# Minibinder edits against a Deltaproteobacteria receiver domain protein

Target, a cyclic-phosphate processing Receiver domain-containing protein from unclassified Deltaproteobacteria: MLSQLDAMPGGCVFDDFNSQEEQPSILALEDEDYRIGVFEEMFAPHTVVATDFVPEFLKLAERGSWRLILMDHDLSTEADAITGVDASIYLADPEGAAFAASSHTPIVVHSLNLPAAGEMLKCLWTWEGPLIRVPFHRLPEYGSWLMSLIG

Starting binder: MKEEILEKLDELIEEYGLDEDSDDAKNLIEYIKKMAENGEFSPDKRIVIIKIDDIVYDDDEEDRDKILSILIELFHEVLGNNVVLEIYNKQ

Modelled complex:
């Protein structure tokens, strides 16, 4: 007559807290492996979760507990692909689950596409956390500061 | 409004340990003064764009990082505005 709860008396299921020791803390909307590698290096030992697919990005944002969100605009070789502007629109929806879970998390928009970066920031006007615009080639210069921001 | 913002800025400068007599602190104060004079702290403005390279002209990374932190706290925590900290190459 053993149950999951009955396993606690001797083993202390509190050791299952270890299952959270490597919670990913940085969410990236990004398609380029080179750039993802830069993020992993900049923010070690934080774990970076990256996706180039906007619906998956939004589902991950719904998890919450992110310390930083990194966003590019151009995500695919497809000519009609959903972009970082689309992600920004859905992320910024105050009635959306991603907003509810993540709206205070700092966002870095690092796209080298200047008009698109501007549009993304306009879409994020409802965001409750800091918005940081830094083009990707300058991003490593601010790594130490960004690490201090995210704690 | 303008005086209140500048008073909070002075408090944050002290809190973050930015040397009040430094050129970077003076540039920060003047930048914020100009924003206030131009009406950029209106209740209807949700996004304020601050170009950090217009404030910190030298390579003083310590002052730069303090100013970035001061600006985040001033706008997001004290004033309730969204601020966009825009970083561009200096000329």
């Amino acid at each position: 007559m053993l149950s999951q709860l009955d396993a606690m008396p001797g083993g202390c299921v509190f050791d299952d807290f270890n299952s959270q020791e490597e919670q990913p803390s940085i969410l990236a909307l990004e398609d380029e492996d080179y750039r993802i590698g830069v993020f992993e290096e900049m923010f070690a030992p934080h774990t970076v979760v990256a996706t180039d697919f906007v619906p998956e990005f939004l589902k991950l944002a719904e998890r919450g507990s992110w310390r930083l969100i990194l966003m590019d605009h151009d995500l695919s070789t497809e000519a009609d692909a959903i972009t970082g502007v689309d992600a920004s629109i859905y992320l910024a929806d105050p009635e959306g689950a991603a907003f509810a879970a993540s709206s205070h998390t700092p966002i870095v928009v690092h796209s080298l596409n200047l008009p698109a970066a501007g549009e993304m920031l306009k879409c994020l006007w409802t965001w409750e956390g800091p918005l940081i615009r830094v083009p990707f080639h300058r991003l490593p210069e601010y790594g130490s500061w960004l690490m201090s921001l995210i704690g | 409004m303008k005086e209140e913002i500048l008073e909070k800025l002075d408090e944050l400068i002290e809190e973050y340990g930015l040397d009040e007599d430094s050129d970077d602190a003076k540039n920060l104060i003047e930048y914020i003064k100009k924003m206030a004079e131009n009406g950029e702290f209106s209740p209807d403005k949700r996004i304020v764009i601050i170009k950090i390279d217009d404030i910190v002209y030298d390579d003083d990374e310590e002052d730069r990082d303090k100013i970035l932190s001061i600006l985040i706290e001033l706008f997001h925590e004290v004033l309730g505005n969204n601020v966009v900290l825009e970083i561009y190459n200096k000329q």

The site centred on the target's Leu131–Val134 strand, which paired with the binder's second strand. On one side, Leu121 and Trp125 met binder Arg46, Ile47, Asn82 and Val84. On the other, Pro130, Tyr142 and Trp145 lay against the binder's third helix. Throughout, residues numbered up to 91 are the binder's, and higher numbers are the target's.

All structures and outcomes were computed, and none was checked by experiment. Each trial edited the best design so far, the incumbent.

## The third helix and its neighbours

Trial 1 combined L68M and H76R in the third helix, where Leu68 rested on Tyr142 and Trp145 and His76 grazed Glu128–Pro130. The modelled interaction got stronger, and both edits were kept. Met68 retained both aromatic partners, while Arg76 only brushed Pro130. Flexible methionine may fit the rings better, though neither edit was tested alone.

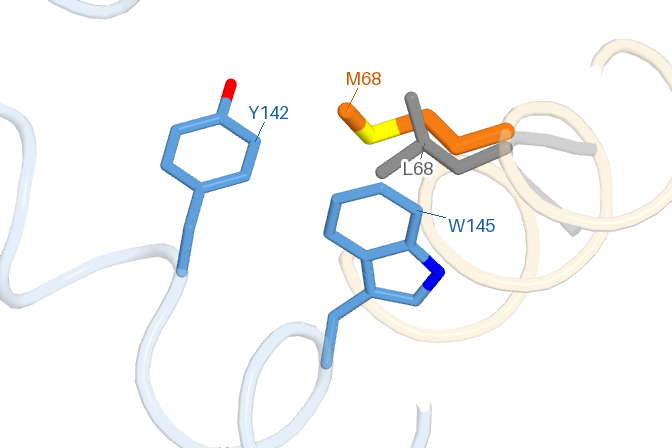
L68M beside Tyr142 and Trp145, with the old side chain gray, the new one orange and target residues blue. These views use one predicted model apiece and draw its polar contacts as dashes; the text counts only contacts that most of the models share.

Trial 2 made R46K, in a loop lying against Trp125, and M68V, facing Tyr142 and Trp145. Predicted affinity was far lower, and no reliable binding arrangement emerged. Valine may be too short for the rings, and lysine lacks arginine's flat surface for stacking on tryptophan.

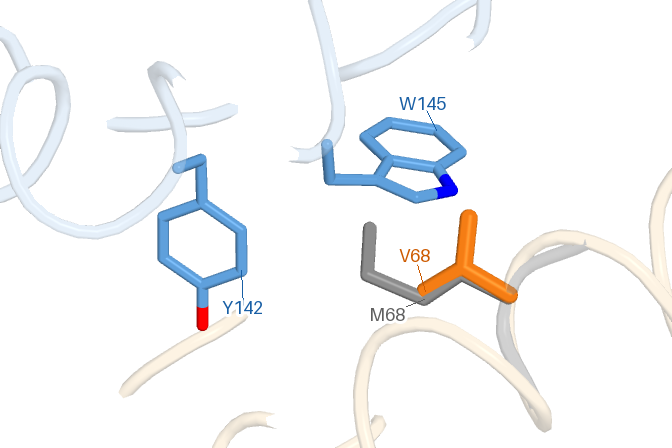
M68V with Tyr142 and Trp145, the variant laid onto the earlier design's pose.

In trial 3, D53K replaced a loop residue salt-bridged to Arg138, and I72F altered the helix contact with Pro130 and Trp145. The predicted effect was strongly negative, leaving the binder's placement uncertain. Charge repulsion from Arg138 or crowding by phenylalanine could be responsible.

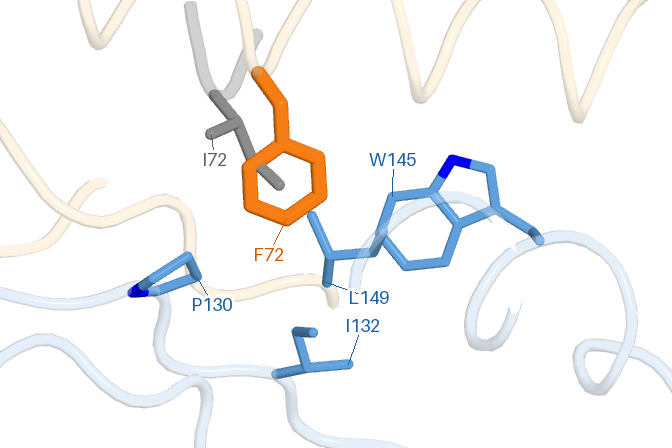
I72F among Pro130, Ile132, Trp145 and Leu149.

Trial 4 paired M68K, against Tyr142 and Trp145, with I87V. Strand residue Ile87 made backbone hydrogen bonds with Arg133 and touched Val134, Arg138 and Tyr142. The modelled interaction got much weaker, with no dependable pose. Burying a charge while trimming nearby hydrophobic packing was plausibly costly.

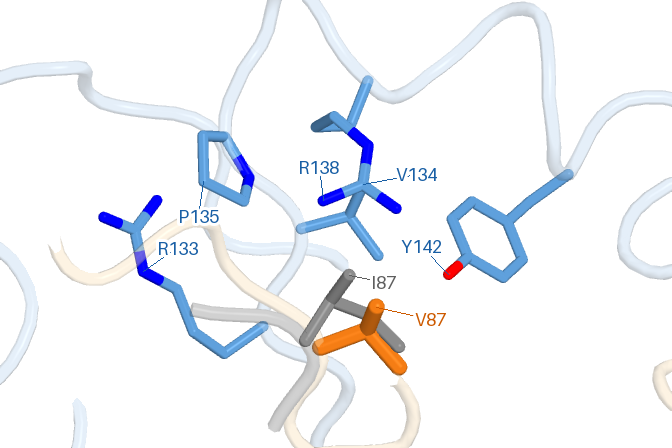
I87V with Arg133, Val134, Pro135, Arg138 and Tyr142.

## The tryptophan contacts

Trial 5 introduced I47V and D65V. First-strand Ile47 touched Trp125, while helical Asp65 lay against Trp145 and shared a backbone hydrogen bond with it. Predicted affinity was much lower, and the complex could not be modelled with confidence. Valine may offer too little reach at 47, or suit the helix poorly at 65.

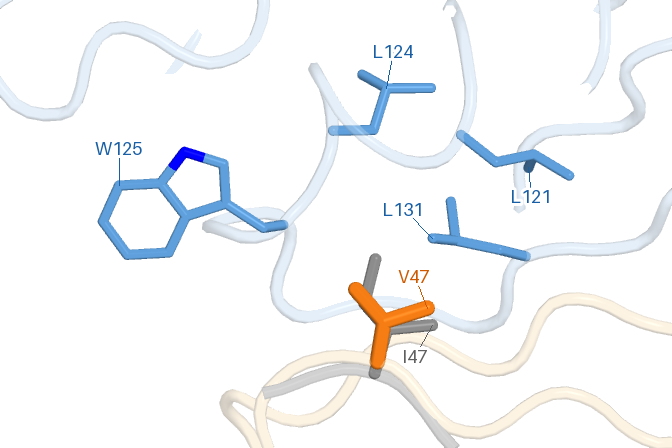
I47V near Leu121, Leu124, Trp125 and Leu131, the variant laid onto the earlier design's pose.

Trial 6 changed the same two tryptophan contacts through I47F and D65T. The predicted effect was negative. Phe47 added Leu121 and Thr65 added Tyr142, but the hydrogen bonds from position 65 to Trp145 and from Arg64 to Glu141's backbone disappeared. Threonine, like valine, branches close to the backbone, which may be unwelcome in this helix.

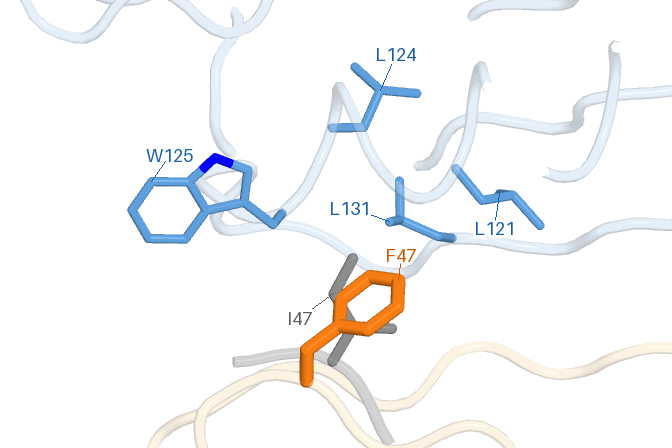
I47F near Leu121, Leu124, Trp125 and Leu131.

Trial 7 brought I72L, against Pro130 and Trp145, and N81K, at a loop position without steady target contact. Predicted affinity was higher, making this the incumbent. Leu72 kept the same partners and Lys81 remained unengaged, but Arg76 now hydrogen-bonded to Glu128's backbone and touched Gly129, and Ile87 reached Pro135. Leucine, which favors helices, may have settled this segment.

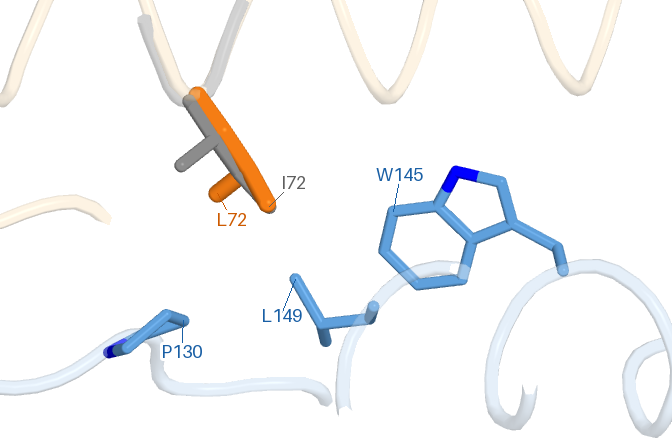
I72L with Pro130, Trp145 and Leu149.

## The paired strand and its flanks

Trial 8 made R76Y and L85R. Arg76 held the Glu128–Pro130 loop, while Leu85 paired through its backbone with Leu131 and Arg133 and leaned on Trp145. The modelled interaction got far weaker, and no convincing pose was found. A charge at 85 may disrupt hydrophobic packing, and tyrosine may not reproduce arginine's hydrogen bond.

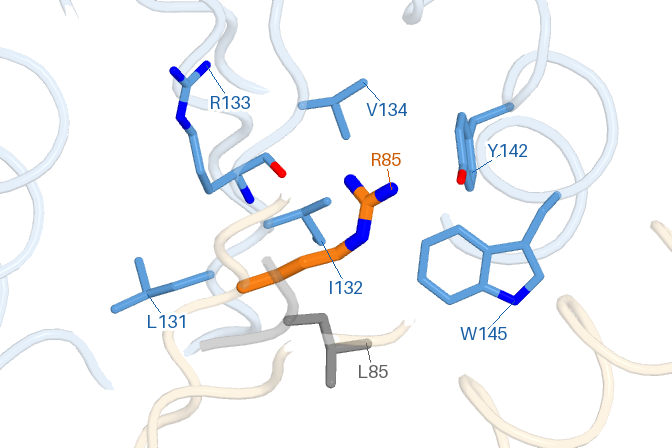
L85R with Leu131, Ile132, Arg133, Val134, Tyr142 and Trp145, the variant laid onto the earlier design's pose.

Trial 9 edited the loops at either end of the strand with V83A and N89H. Val83 skimmed Leu131, and Asn89 touched Pro135. The predicted effect was positive, and both edits went forward. Ala83 stayed peripheral, while His89 lay against Arg138 and Tyr142 and hydrogen-bonded to the latter. The binder shifted, losing the Asp53–Arg138 salt bridge but gaining hydrogen bonds from Arg46 to Leu121's backbone and from Asp65 to Ser144. Histidine's polar ring may have helped anchor this arrangement.

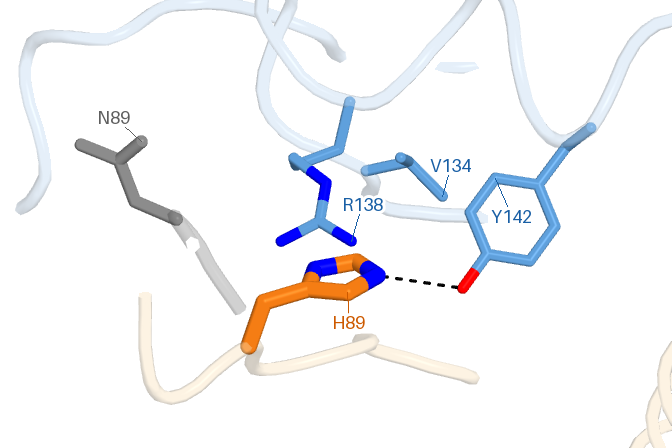
N89H with Val134, Arg138 and Tyr142, the old binder laid onto the new pose.

In trial 10, L72W replaced a leucine nestled among Pro130, Ile132, Trp145 and Leu149, and E86A removed a strand residue's salt bridge to Arg133. Predicted affinity was lower. The binder took a different pose, with Trp72 against Leu114, Ala117, Gly118, Leu121 and Arg133, and Ala86 on Trp145. Tryptophan was probably too large for the original niche.

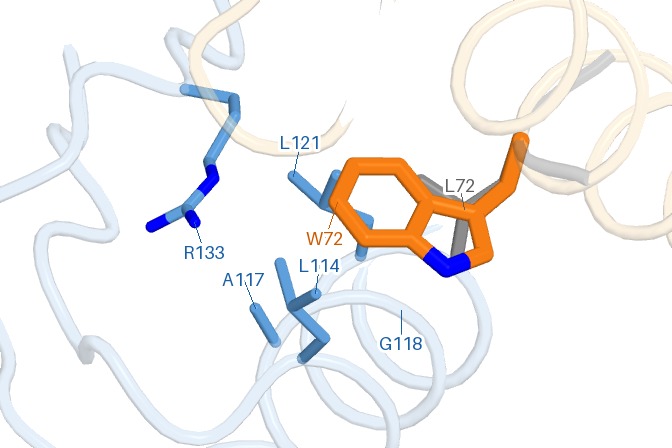
L72W with Leu114, Ala117, Gly118, Leu121 and Arg133, the old binder laid onto the new pose.

## The polar rim

Trial 11 combined R64L and D65N in the third helix. Arg64 touched Tyr142 and held Glu141 by a salt bridge and a hydrogen bond, while Asp65 bonded to Ser144 and touched Trp145. Predicted affinity was essentially unchanged, so the incumbent stayed. Leu64 kept only Tyr142, whereas Asn65 retained its partners and added a hydrogen bond to Trp145's backbone. Loss and gain may have cancelled.

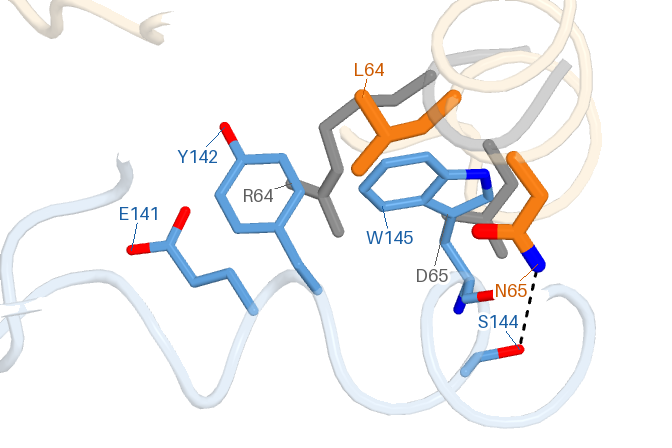
R64L and D65N with Glu141, Tyr142, Ser144 and Trp145.

Trial 12 paired D65N, at the Ser144 and Trp145 contact, with E86N, at the Arg133 salt bridge. The modelled interaction got stronger, and both edits were adopted. Asn65 preserved its contacts, and Asn86 touched Arg133 without the charge pairing. Elsewhere, Ile47 reached Lys122 and Gln91 made a backbone hydrogen bond with His137. A neutral amide may sit more comfortably beside Trp145, but the local contacts do not explain the gain.

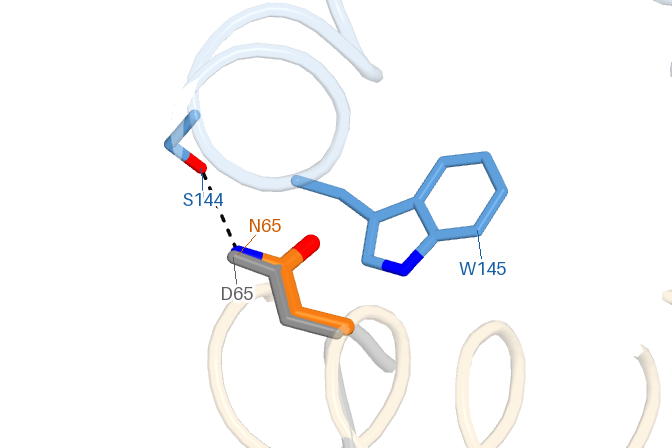
D65N with Ser144 and Trp145.

## The loops and strand edge

Trial 13 made N82I and H89D. Asn82 touched Trp125 and hydrogen-bonded to its backbone, while His89 engaged Arg138 and Tyr142. The predicted effect was strongly negative. In a shifted pose, Ile82 met Glu128 and Leu131, Asp89 moved to Pro135 and His137, and Arg46 lost its bonds to Leu121 and Lys122. Isoleucine's side chain cannot hydrogen-bond and aspartate has no ring, so both ends of the strand may have loosened.

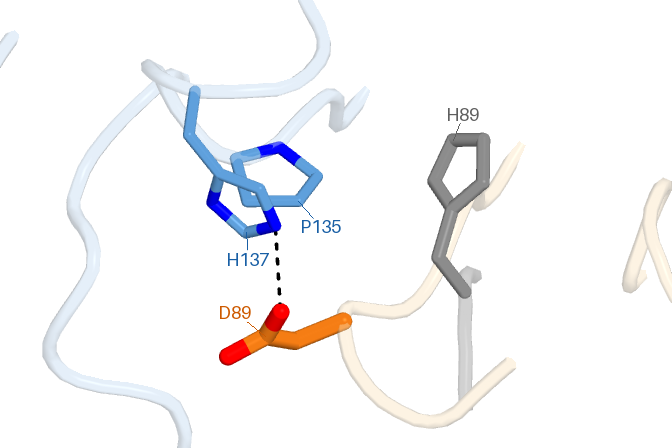
H89D with Pro135 and His137, the old binder laid onto the new pose.

Trial 14 introduced E61L, where helical Glu61 hydrogen-bonded to Ser144, and L85N, where the backbone paired with Leu131 and Arg133. Predicted affinity fell sharply. The binder shifted and that pairing vanished, leaving Asn85 grazing Pro130 and Leu131, and Leu61 barely reaching Glu141. Together with L85R, this suggests that a hydrophobic side chain at 85 supports the strand pairing.

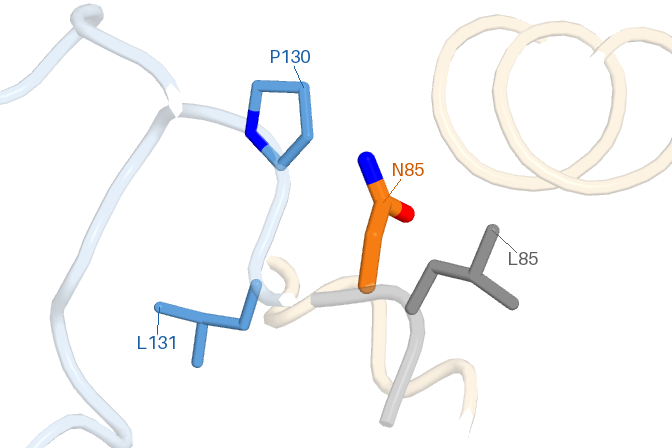
L85N with Pro130 and Leu131, the old binder laid onto the new pose.

Trial 15 combined R46Y and L72F. Arg46 bonded to the backbones of Leu121 and Lys122 and rested on Trp125, while Leu72 touched Pro130 and Trp145. The modelled interaction got weaker. Tyr46 exchanged the Lys122 bond for one to Trp125's backbone, Phe72 lost Trp145, and the Glu61–Ser144 and Arg64–Glu141 hydrogen bonds broke. Aromatic bulk at 72 may again have displaced the helix.

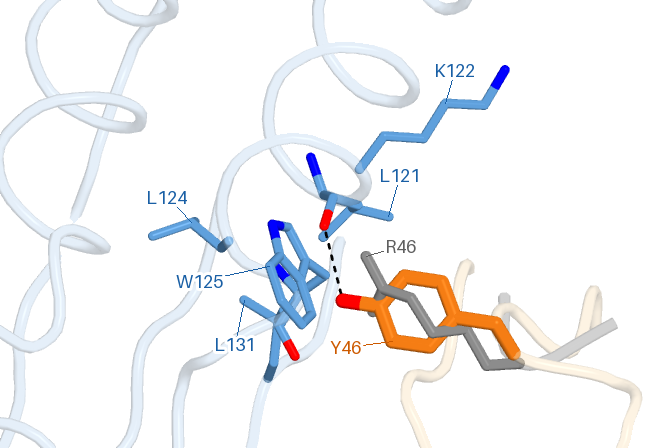
R46Y with Leu121, Lys122, Leu124, Trp125 and Leu131.

## What this target wants

The best design came from trial 12 and carried D65N, L68M, I72L, H76R, N81K, V83A, E86N and N89H. Its interface was confidently modelled, and its predicted affinity was far higher than the starting binder's.

Final binder: MKEEILEKLDELIEEYGLDEDSDDAKNLIEYIKKMAENGEFSPDKRIVIIKIDDIVYDDDEEDRNKIMSILLELFREVLGKNAVLNIYHKQ

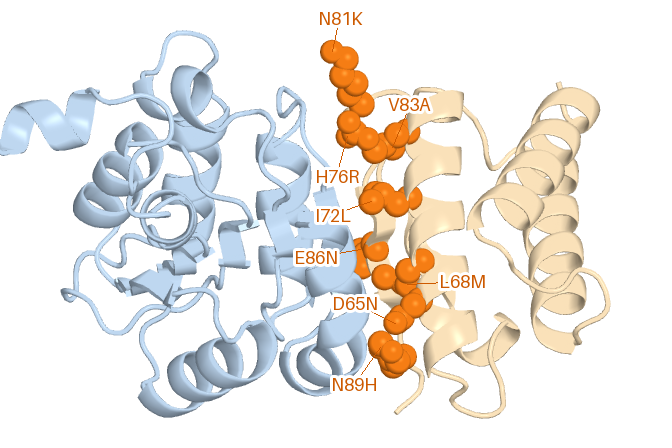
The final complex, with the target pale blue, the binder pale orange and side chains differing from the start as orange spheres.

Because edits came in pairs, preferences at single positions remain inferences. The predictions favor a hydrophobic strand, Val84, Leu85 and Ile87, paired along the target's Leu131–Val134. Beside it, they favor Met68 and Leu72 covering Tyr142, Trp145 and Pro130, with Ile47 against Leu121 on the opposite flank.

Around this core, they favor polar partners: Arg46 and Asn82 for the Leu121–Trp125 backbone, Arg76 and Lys81 near Glu128, Glu61 and Asn65 for Ser144, and His89 for Tyr142. The salt bridges to Arg133 and Arg138 appeared dispensable.

The predictions disfavor designs with aromatics at 72, valine or lysine at 68, valine or threonine at 65, and charged or polar side chains at 85.